# Substitutions in a minibinder against a bacterial OmpW family protein

Target, an OmpW family protein: MKKFAVPALAAALTMGAAVMPAHAEKAAGDLLVRGRVIYVQPDESSSLKLGTIAIAGKAAVDSSVVPELDFSYFFTDNLAAELILGTTHHNVAAKGSPLGASVDLGDVWLLPPTLTLQYHFNPKGKISPYVGAGVNYTIFYGDDPGAAKGISYDNAFGLAAQAGVDIELNDKWSLNFDVKKIWLDTDVKVNAGLASPVNAKVDIDPWIFGVGVGYRF

Starting binder: SEKEMLKKKLKQYVLFQKVFNIMVLIALILLAIAIMKKAGDDGDDEEDKEKAIKLAIAIMKILIIMMKETNKFVKKKKKKIEKKIKELE

Computed backbone of the complex, before any changes:
């Protein structure tokens, strides 16, 4: 994961040097490829049960900073679809439960394939904002149970909302700023070594902030 | 049970590998189309065409490396999980 993400980001950053008079314009048939660095900030809420009995405590999910590679195909000058490739990494804890003030539940990796449909404003201009909406299916993998004997996460379907802006540097290269909100819930089962598992319903619902560089083919 | 959790993890790694590989394939196809479109454009400066095609090929190489490394990672994790499942049998 980590070793191939760095080369992709470095390649994207080294290619954005020159500013030229713009003939470059978003148009039907264009492929816009971006490398972003994203900051994923969960806005989590949760409820915990020991077996069937509600217990005190909350799941806490930390932030993640990762590279992202995305591909936007323009059907018209204004209308595009974006496919997002990347994974995120998060540490998880249970806070304020009968098991302790903070119990390490390890870490987990997320593969959240996300597809958005976008409308791009001012597609022929230097500054081209866009809005979008889409769908997400998140696959949880690589989980480390931390202090628990075992942990499992359910894969989850989610909805996405997106807003961003492309700022043209020249006819091919652009800077990008992007924000997404994902509405995403998962069920988590923790084997704490007790007679019954700890079950958590967790709304992750992250905000995702990105900055990047794009090339339009 | 611990065994059931491990079997679920195994399925999740398999699904991860499949989805990631499909996404890479889609990206490679889009880049191939972009290369073919750029190569057939008679109106552009040949130097600019060459730079665009070289960039697309570089991105394709990065995607192939990502796919290969992901496949190695998944294979290693699956092997560890399968061993743990056998130890519980």
């Amino acid at each position: 994961m980590k070793k191939f993400a760095v080369p992709a980001l470095a390649a994207a950053l080294t290619m954005g040097a020159a500013v030229m008079p713009a003939h470059a314009e978003k148009a039907a048939g264009d492929l816009l490829v971006r490398g972003r660095v994203i900051y994923v900030q969960p806005d989590e809420s949760s409820s915990l049960k020991l077996g069937t009995i509600a217990i005190a405590g909350k799941a806490a999910v930390d932030s993640s900073v990762v590279p992202e590679l995305d591909f936007s195909y323009f059907f018209t000058d204004n209308l595009a679809a974006e496919l997002i490739l990347g994974t995120t990494h998060h540490n998880v804890a249970a806070k304020g439960s009968p098991l302790g003030a903070s119990v390490d539940l390890g870490d987990v990796w997320l593969l959240p394939p996300t597809l958005t449909l976008q409308y791009h404003f001012n597609p022929k201009g230097k500054i081209s904002p866009y809005v979008g909406a889409g769908v997400n299916y998140t696959i949880f993998y690589g989980d480390d149970p931390g202090a628990a004997k075992g942990i499992s996460y359910d894969n989850a379907f989610g909805l996405a909302a997106q807003a961003g802006v492309d700022i043209e540097l020249n006819d091919k290269w652009s800077l990008n700023f992007d924000v997404k909100k994902i509405w995403l819930d998962t069920d988590v089962k923790v084997n704490a070594g007790l007679a019954s598992p700890v079950n958590a319903k967790v709304d992750i619902d992250p905000w995702i902030f990105g900055v990047g560089v794009g090339y339009r083919f | 049970s611990e065994k059931e959790m491990l079997k679920k993890k195994l399925k999740q790694y398999v699904l991860f590998q499949k989805v990631f590989n499909i996404m890479v394939l889609i990206a490679l196809i889009l880049l191939a189309i972009a290369i073919m479109k750029k190569a057939g454009d008679d109106g552009d400066d040949e130097e600019d065409k060459e730079k665009a095609i070289k960039l697309a090929i570089a991105i394709m190489k990065i995607l192939i490396i990502m796919m290969k490394e992901t496949n190695k990672f998944v294979k290693k994790k699956k092997k560890k999980i399968e061993k743990k499942i056998k130890e519980l049998e």

All structures and outcomes described here are a structural model's predictions, plausible but unverified by measurement.

## Round 1: Leu30Ile and Ala34Leu

With Leu30Ile and Ala34Leu in its first helix, the binder was predicted to bind far less readily. Position 30 still touched target Leu31, which Leu34 now reached alongside target Phe217, but binder Lys37 lost its salt bridge to target Asp30. The larger residue at 34 may have wedged the helix outward. The starting design remained the parent sequence.

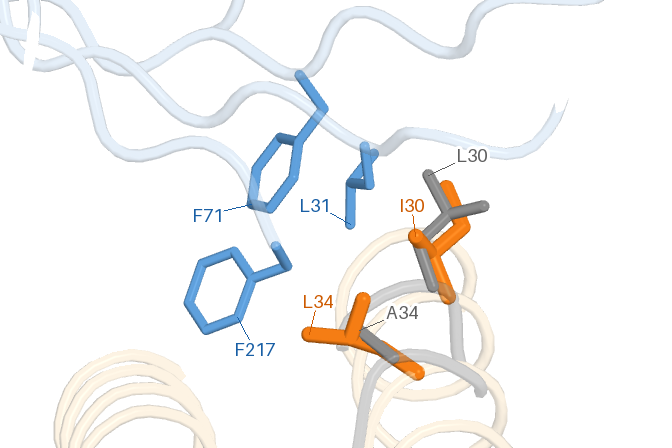
Ala34Leu and Leu30Ile, with old side chains in gray, new ones in orange, and target Leu31, Phe71 and Phe217 in blue. Here and below, any dashes link polar atoms that lie close in one sampled model; the text counts only contacts that most of the models share.

## Round 2: Leu15Tyr and Leu31Phe

According to the prediction, the Leu15Tyr and Leu31Phe variant bound far worse than the parent sequence, and it was dropped. Tyr15 added target Tyr137, while Phe31 added target Val33 and Phe217. However, the binder shifted, and its Leu55 lost target Phe217. The rings probably gained contacts at the expense of the overall fit.

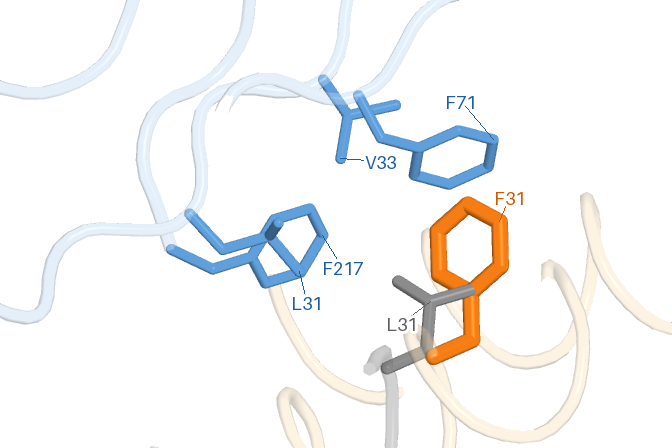
Leu31Phe beside target Leu31, Val33, Phe71 and Phe217.

## Round 3: Leu31Trp and Leu63Phe

The Leu31Trp and Leu63Phe variant was predicted to be a much weaker binder and was discarded. Both leucines, one from each helix, had rested against target Phe71. The variant could not be placed reliably, so crowding there is only a guess.

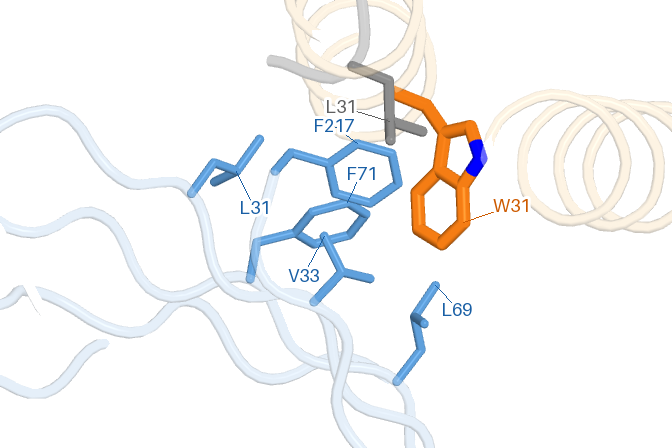
Leu31Trp with target Val33, Leu69, Phe71 and Phe217.

## Round 4: Glu69His and Lys72Glu

According to the structural model, Glu69His and Lys72Glu left binding essentially unaffected. These second-helix positions made no consistent target contact before or after, which probably explains why their charges mattered little. Neither substitution was kept.

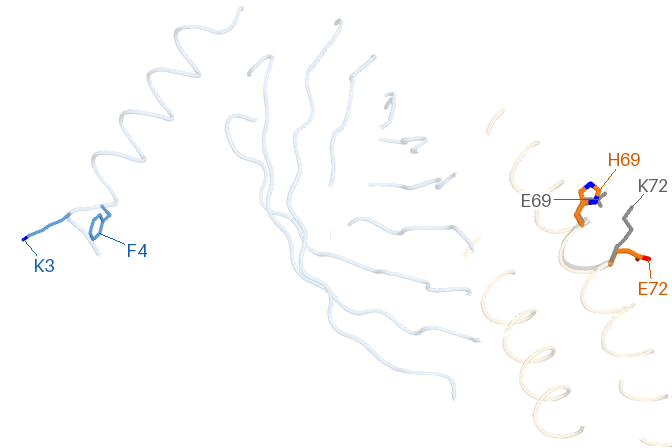
Glu69His and Lys72Glu with target Lys3 and Phe4.

## Round 5: Met5Glu and Val19His

Given Met5Glu and Val19His, the binder was expected to bind less readily, so the parent sequence stood. Glu5 traded packing against target Gly150, Lys189 and Asn191 for a hydrogen bond to target Ser152. Val19 had nestled among target Leu111, Pro113 and Ile139, whereas the more polar histidine only grazed Ile139. Either loss of packing could have been responsible.

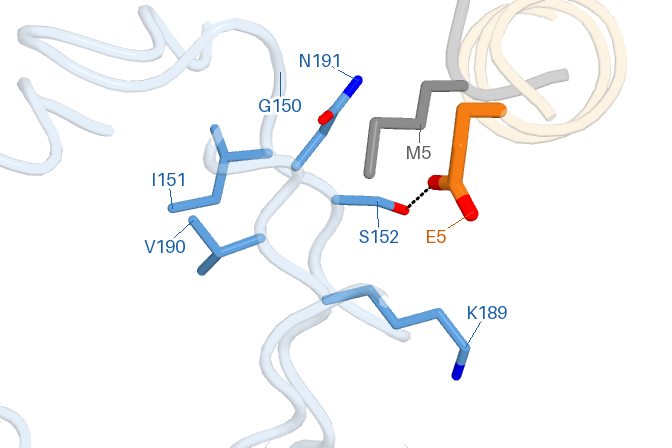
Met5Glu near target Gly150, Ser152, Lys189 and Asn191.

## Round 6: Ala27Glu and Leu63Val

The prediction had the Ala27Glu and Leu63Val variant binding worse than the parent sequence, and it was set aside. Glu27 reached beyond target Phe71 to Leu83 and Leu85, but placing a charge on that oily surface was probably costly. Meanwhile, the shorter Val63 nearly lost touch with target Leu69 and Phe71.

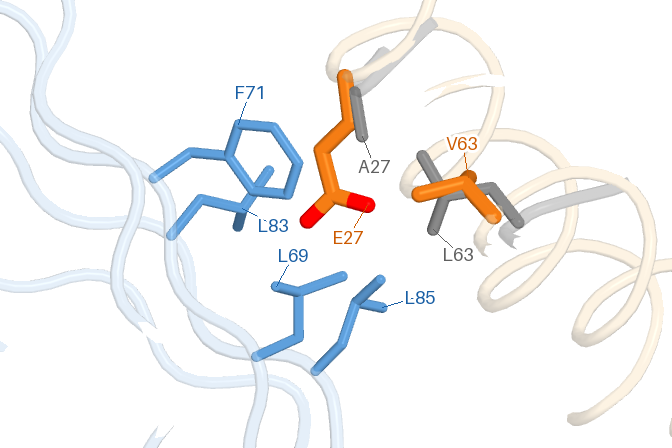
Ala27Glu and Leu63Val with target Leu69, Phe71, Leu83 and Leu85.

## Round 7: Gln12Lys and Leu30Ile

The Gln12Lys and Leu30Ile variant was modelled as a weaker binder and was not retained. Lys12 kept the hydrogen bond to the backbone of target Tyr153, but exchanged one with target Asn155 for another with the backbone of target Phe140. Ile30 added target Phe71. These contacts do not readily explain the decline, although Leu30Ile also featured in round 1.

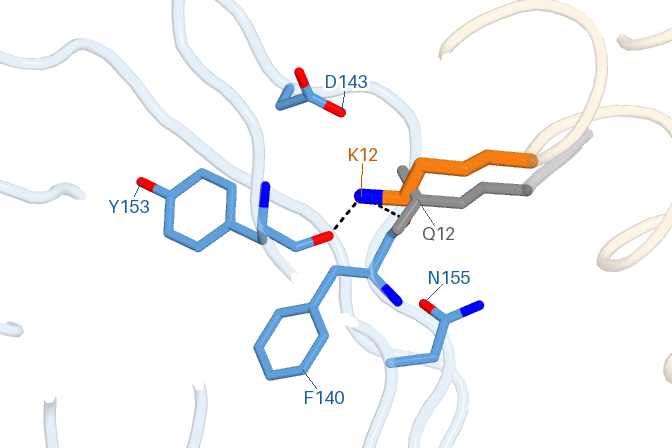
Gln12Lys among target Phe140, Tyr153 and Asn155.

## Round 8: Phe20Val and Leu63Phe

In the model, Phe20Val and Leu63Phe left binding about the same, and neither was adopted. Val20 still touched target Leu111, and Phe63 added target Leu85. The two effects may have cancelled, but tolerance of Phe63 here suggests that Leu31Trp was the greater problem in round 3.

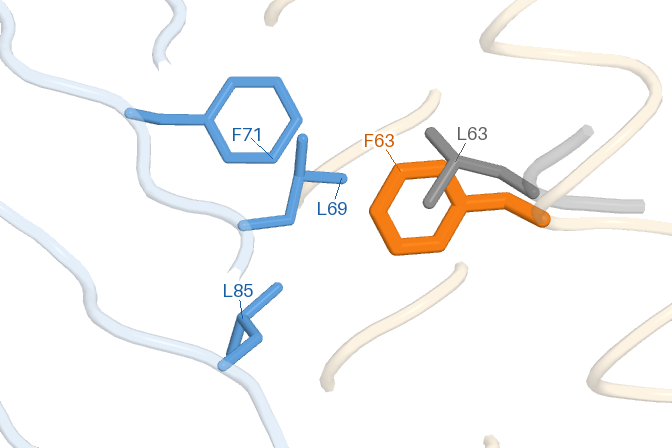
Leu63Phe beside target Leu69, Phe71 and Leu85.

## Round 9: Ala27Met and Ala52Ser

Carrying Ala27Met and Ala52Ser, the binder was predicted to bind more readily, and this variant became the parent sequence. Where alanine had touched only target Phe71, Met27 also covered Leu83 and Leu85, matching glutamate's reach without its charge. Ser52 kept its packing against target Tyr215 and added a hydrogen bond to it. Either substitution, or both, could have helped.

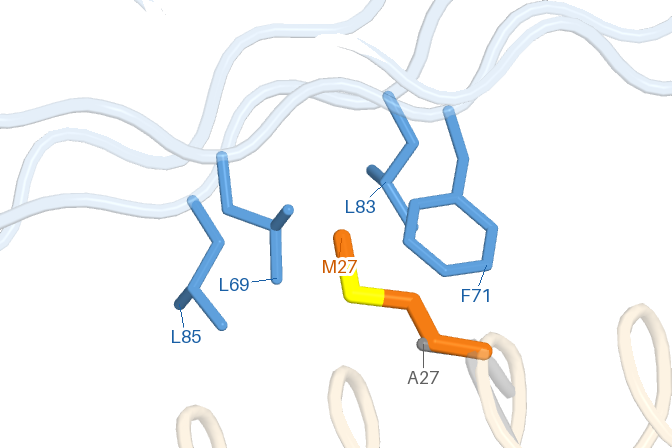
Ala27Met with target Phe71, Leu83 and Leu85.

## Round 10: Phe20Trp and Met23Gln

According to the prediction, the Phe20Trp and Met23Gln variant bound better than the parent sequence, which it replaced. The broader Trp20 ring kept target Leu85 and Leu111 and added Gly86. Gln23 retained target Leu85 and Pro113 but lost Leu83. Hydrogen bonds to the target backbone also rearranged around binder Lys8, Lys9, Gln12 and Tyr13. Wider ring packing may have helped, but neither substitution was tested alone.

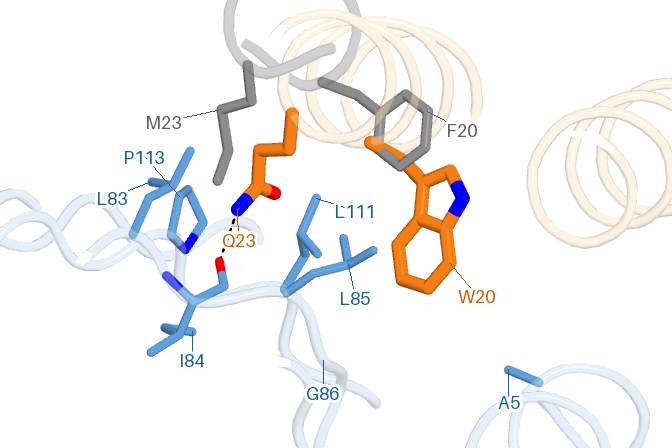
Met23Gln and Phe20Trp with target Leu83, Leu85, Gly86, Leu111 and Pro113.

## Round 11: Leu55Ile and Ile59Leu

The Leu55Ile and Ile59Leu variant was little different in predicted binding, so the parent sequence stayed. Ile55 lost target Trp173, Leu59 gained target Val33, and both still touched target Phe217. This aromatic patch seemed to accept either arrangement of similarly sized nonpolar side chains.

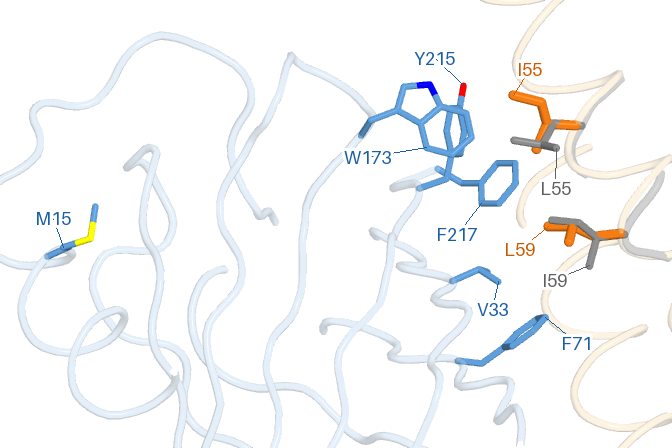
Leu55Ile and Ile59Leu with target Val33, Trp173, Tyr215 and Phe217.

## Round 12: Met5Tyr and Leu55Ile

According to the structural model, Met5Tyr and Leu55Ile left binding largely unaffected, and neither was kept. Tyr5 held target Gly150 and Ile151 but lost Asn191, while Ile55 again gave up target Trp173. The lost contacts appeared dispensable.

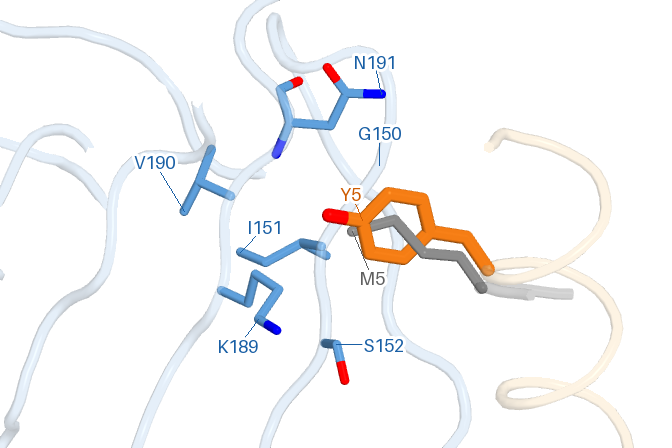
Met5Tyr near target Gly150, Ile151 and Asn191.

## Round 13: Phe16Val and Asp44Glu

With Phe16Val and Asp44Glu, the binder was expected to bind much as before. Though smaller, Val16 preserved packing against target Leu111 and Tyr141 and added Ile139. In the binder's loop, Glu44 conserved the negative charge and the salt bridge to target Lys172. The parent sequence was unchanged.

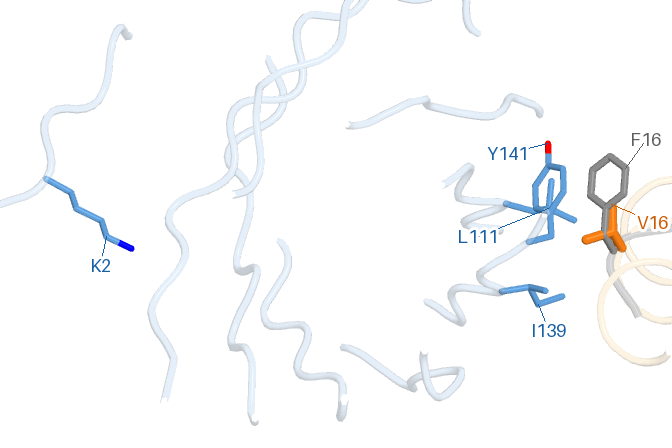
Phe16Val with target Leu111, Ile139 and Tyr141.

## Round 14: Phe16Val and Met66Leu

By prediction, the Phe16Val and Met66Leu variant bound about as well as the parent sequence, which was retained. Val16 repeated its contacts. Position 66 only brushed target Leu85 with either side chain, so it probably had little influence.

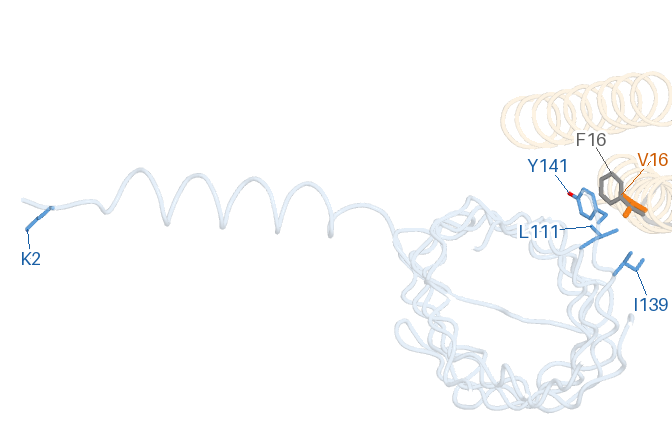
Phe16Val beside target Leu111, Ile139 and Tyr141.

## Round 15: Met5Tyr and Ile59Leu

The Met5Tyr and Ile59Leu variant was comparable to the parent sequence in computed binding and went no further. This time Tyr5 hydrogen-bonded to target Asp143, while Leu59 stayed against target Phe217. Binder Lys8 lost its salt bridge to target Asp154, perhaps offsetting the new bond.

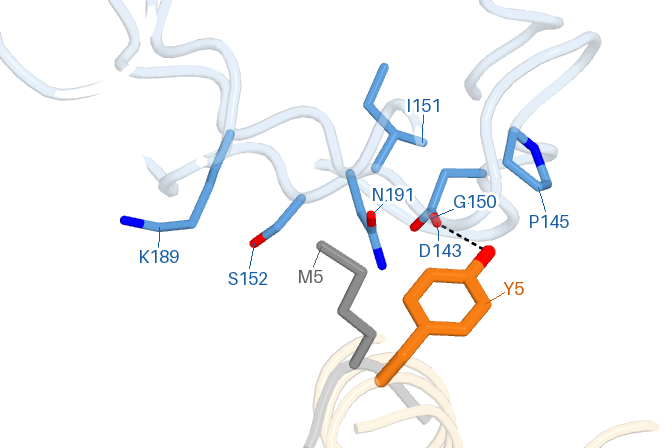
Met5Tyr with target Asp143, Gly150 and Ile151.

## Round 16: Phe16Val and Lys79Ala

In the model, Phe16Val and Lys79Ala made no appreciable difference to binding and were not adopted. Val16 packed as in earlier rounds, and position 79 had no lasting target contact. Binder Asp44 lost its salt bridge to target Lys172, suggesting that this pairing contributed little.

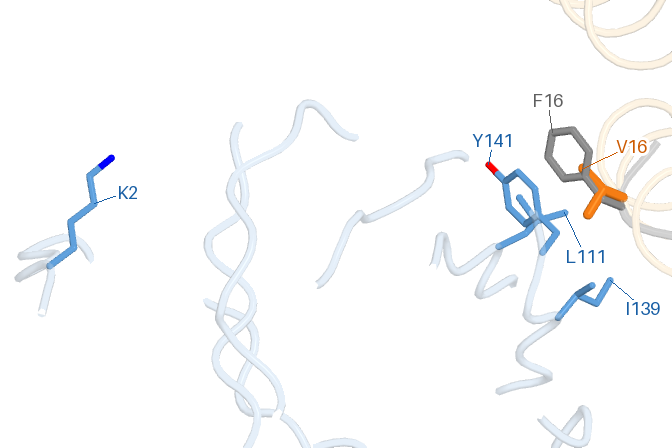
Phe16Val near target Leu111, Ile139 and Tyr141.

## Round 17: Phe16Asp and Ala34Leu

Given Phe16Asp and Ala34Leu, the binder was predicted to bind far less readily, and both were discarded. No reliable placement emerged, so the new contacts were unknown. Aspartate would bring charge against target Leu111 and Tyr141, while Ala34Leu had already accompanied a large decline in round 1. Either could have disrupted the fit.

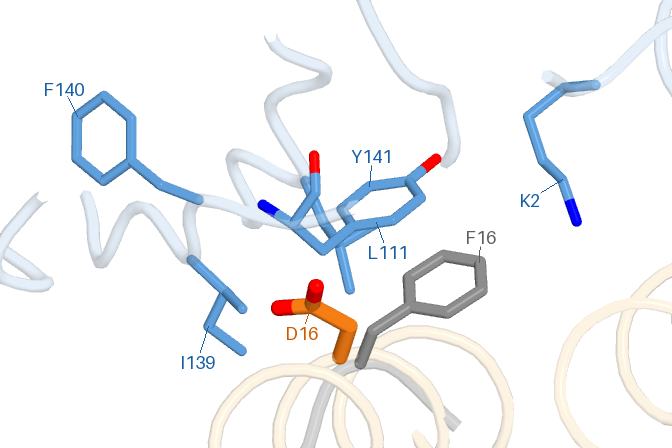
Phe16Asp, overlaid on the parent sequence's pose, with target Leu111, Ile139 and Tyr141.

## Round 18: Met5Tyr and Phe16Val

According to the prediction, the Met5Tyr and Phe16Val variant bound much like the parent sequence and did not replace it. Tyr5 kept target Gly150 and Ile151, and Val16 again covered target Leu111, Ile139 and Tyr141, apparently preserving enough packing.

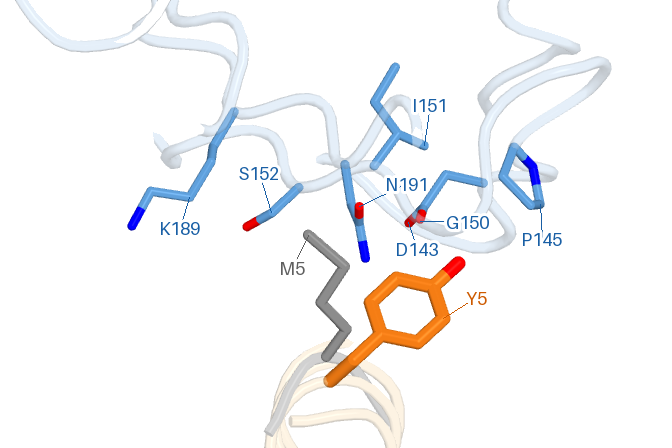
Met5Tyr beside target Gly150, Ile151 and Asn191.

## The final design

The best design came from round 10 and carried Phe20Trp, Met23Gln, Ala27Met and Ala52Ser. Its predicted binding was far better than that of the starting design, and its interface was modelled with confidence.

Final binder: SEKEMLKKKLKQYVLFQKVWNIQVLIMLILLAIAIMKKAGDDGDDEEDKEKSIKLAIAIMKILIIMMKETNKFVKKKKKKIEKKIKELE

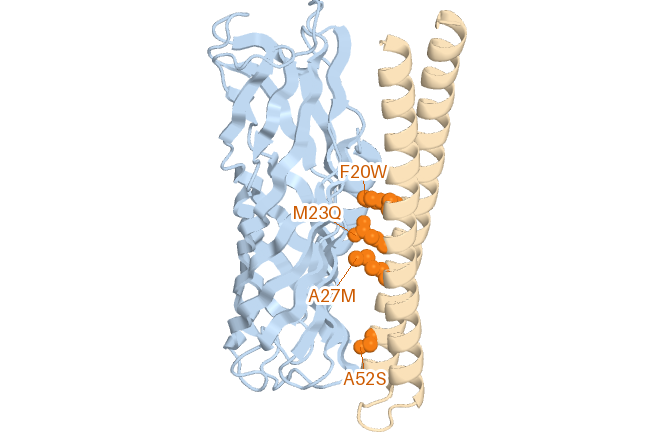
The final complex, with the target in pale blue, the binder in pale orange, and side chains that differ from the start as orange spheres.

## What this target wants from a binder

The predictions favor a long, mostly nonpolar face laid across the target's strands. At its center, they favor binder Trp20 with Gln23 over target Leu85, Leu111 and Pro113. They also favor a long, uncharged Met27 against target Phe71, Leu83 and Leu85, together with a small hydrogen-bonding Ser52 at target Tyr215. Each pair was supported only as a pair.

Binder positions 16, 19, 55, 59 and 63 appear to suit nonpolar side chains, with some freedom of shape at 16, 55 and 59. Toward the ends of the interface, the favored design pairs binder Lys8, Gln12 and Lys37 with target Asp154, Asn155 and Asp30, respectively.

The predictions argue most strongly against aromatic rings at binder position 31 and leucine at 34. They also caution against acidic residues at 5, 16 or 27, lysine at 12, histidine at 19, isoleucine at 30 and valine at 63, although each was tested only alongside another substitution.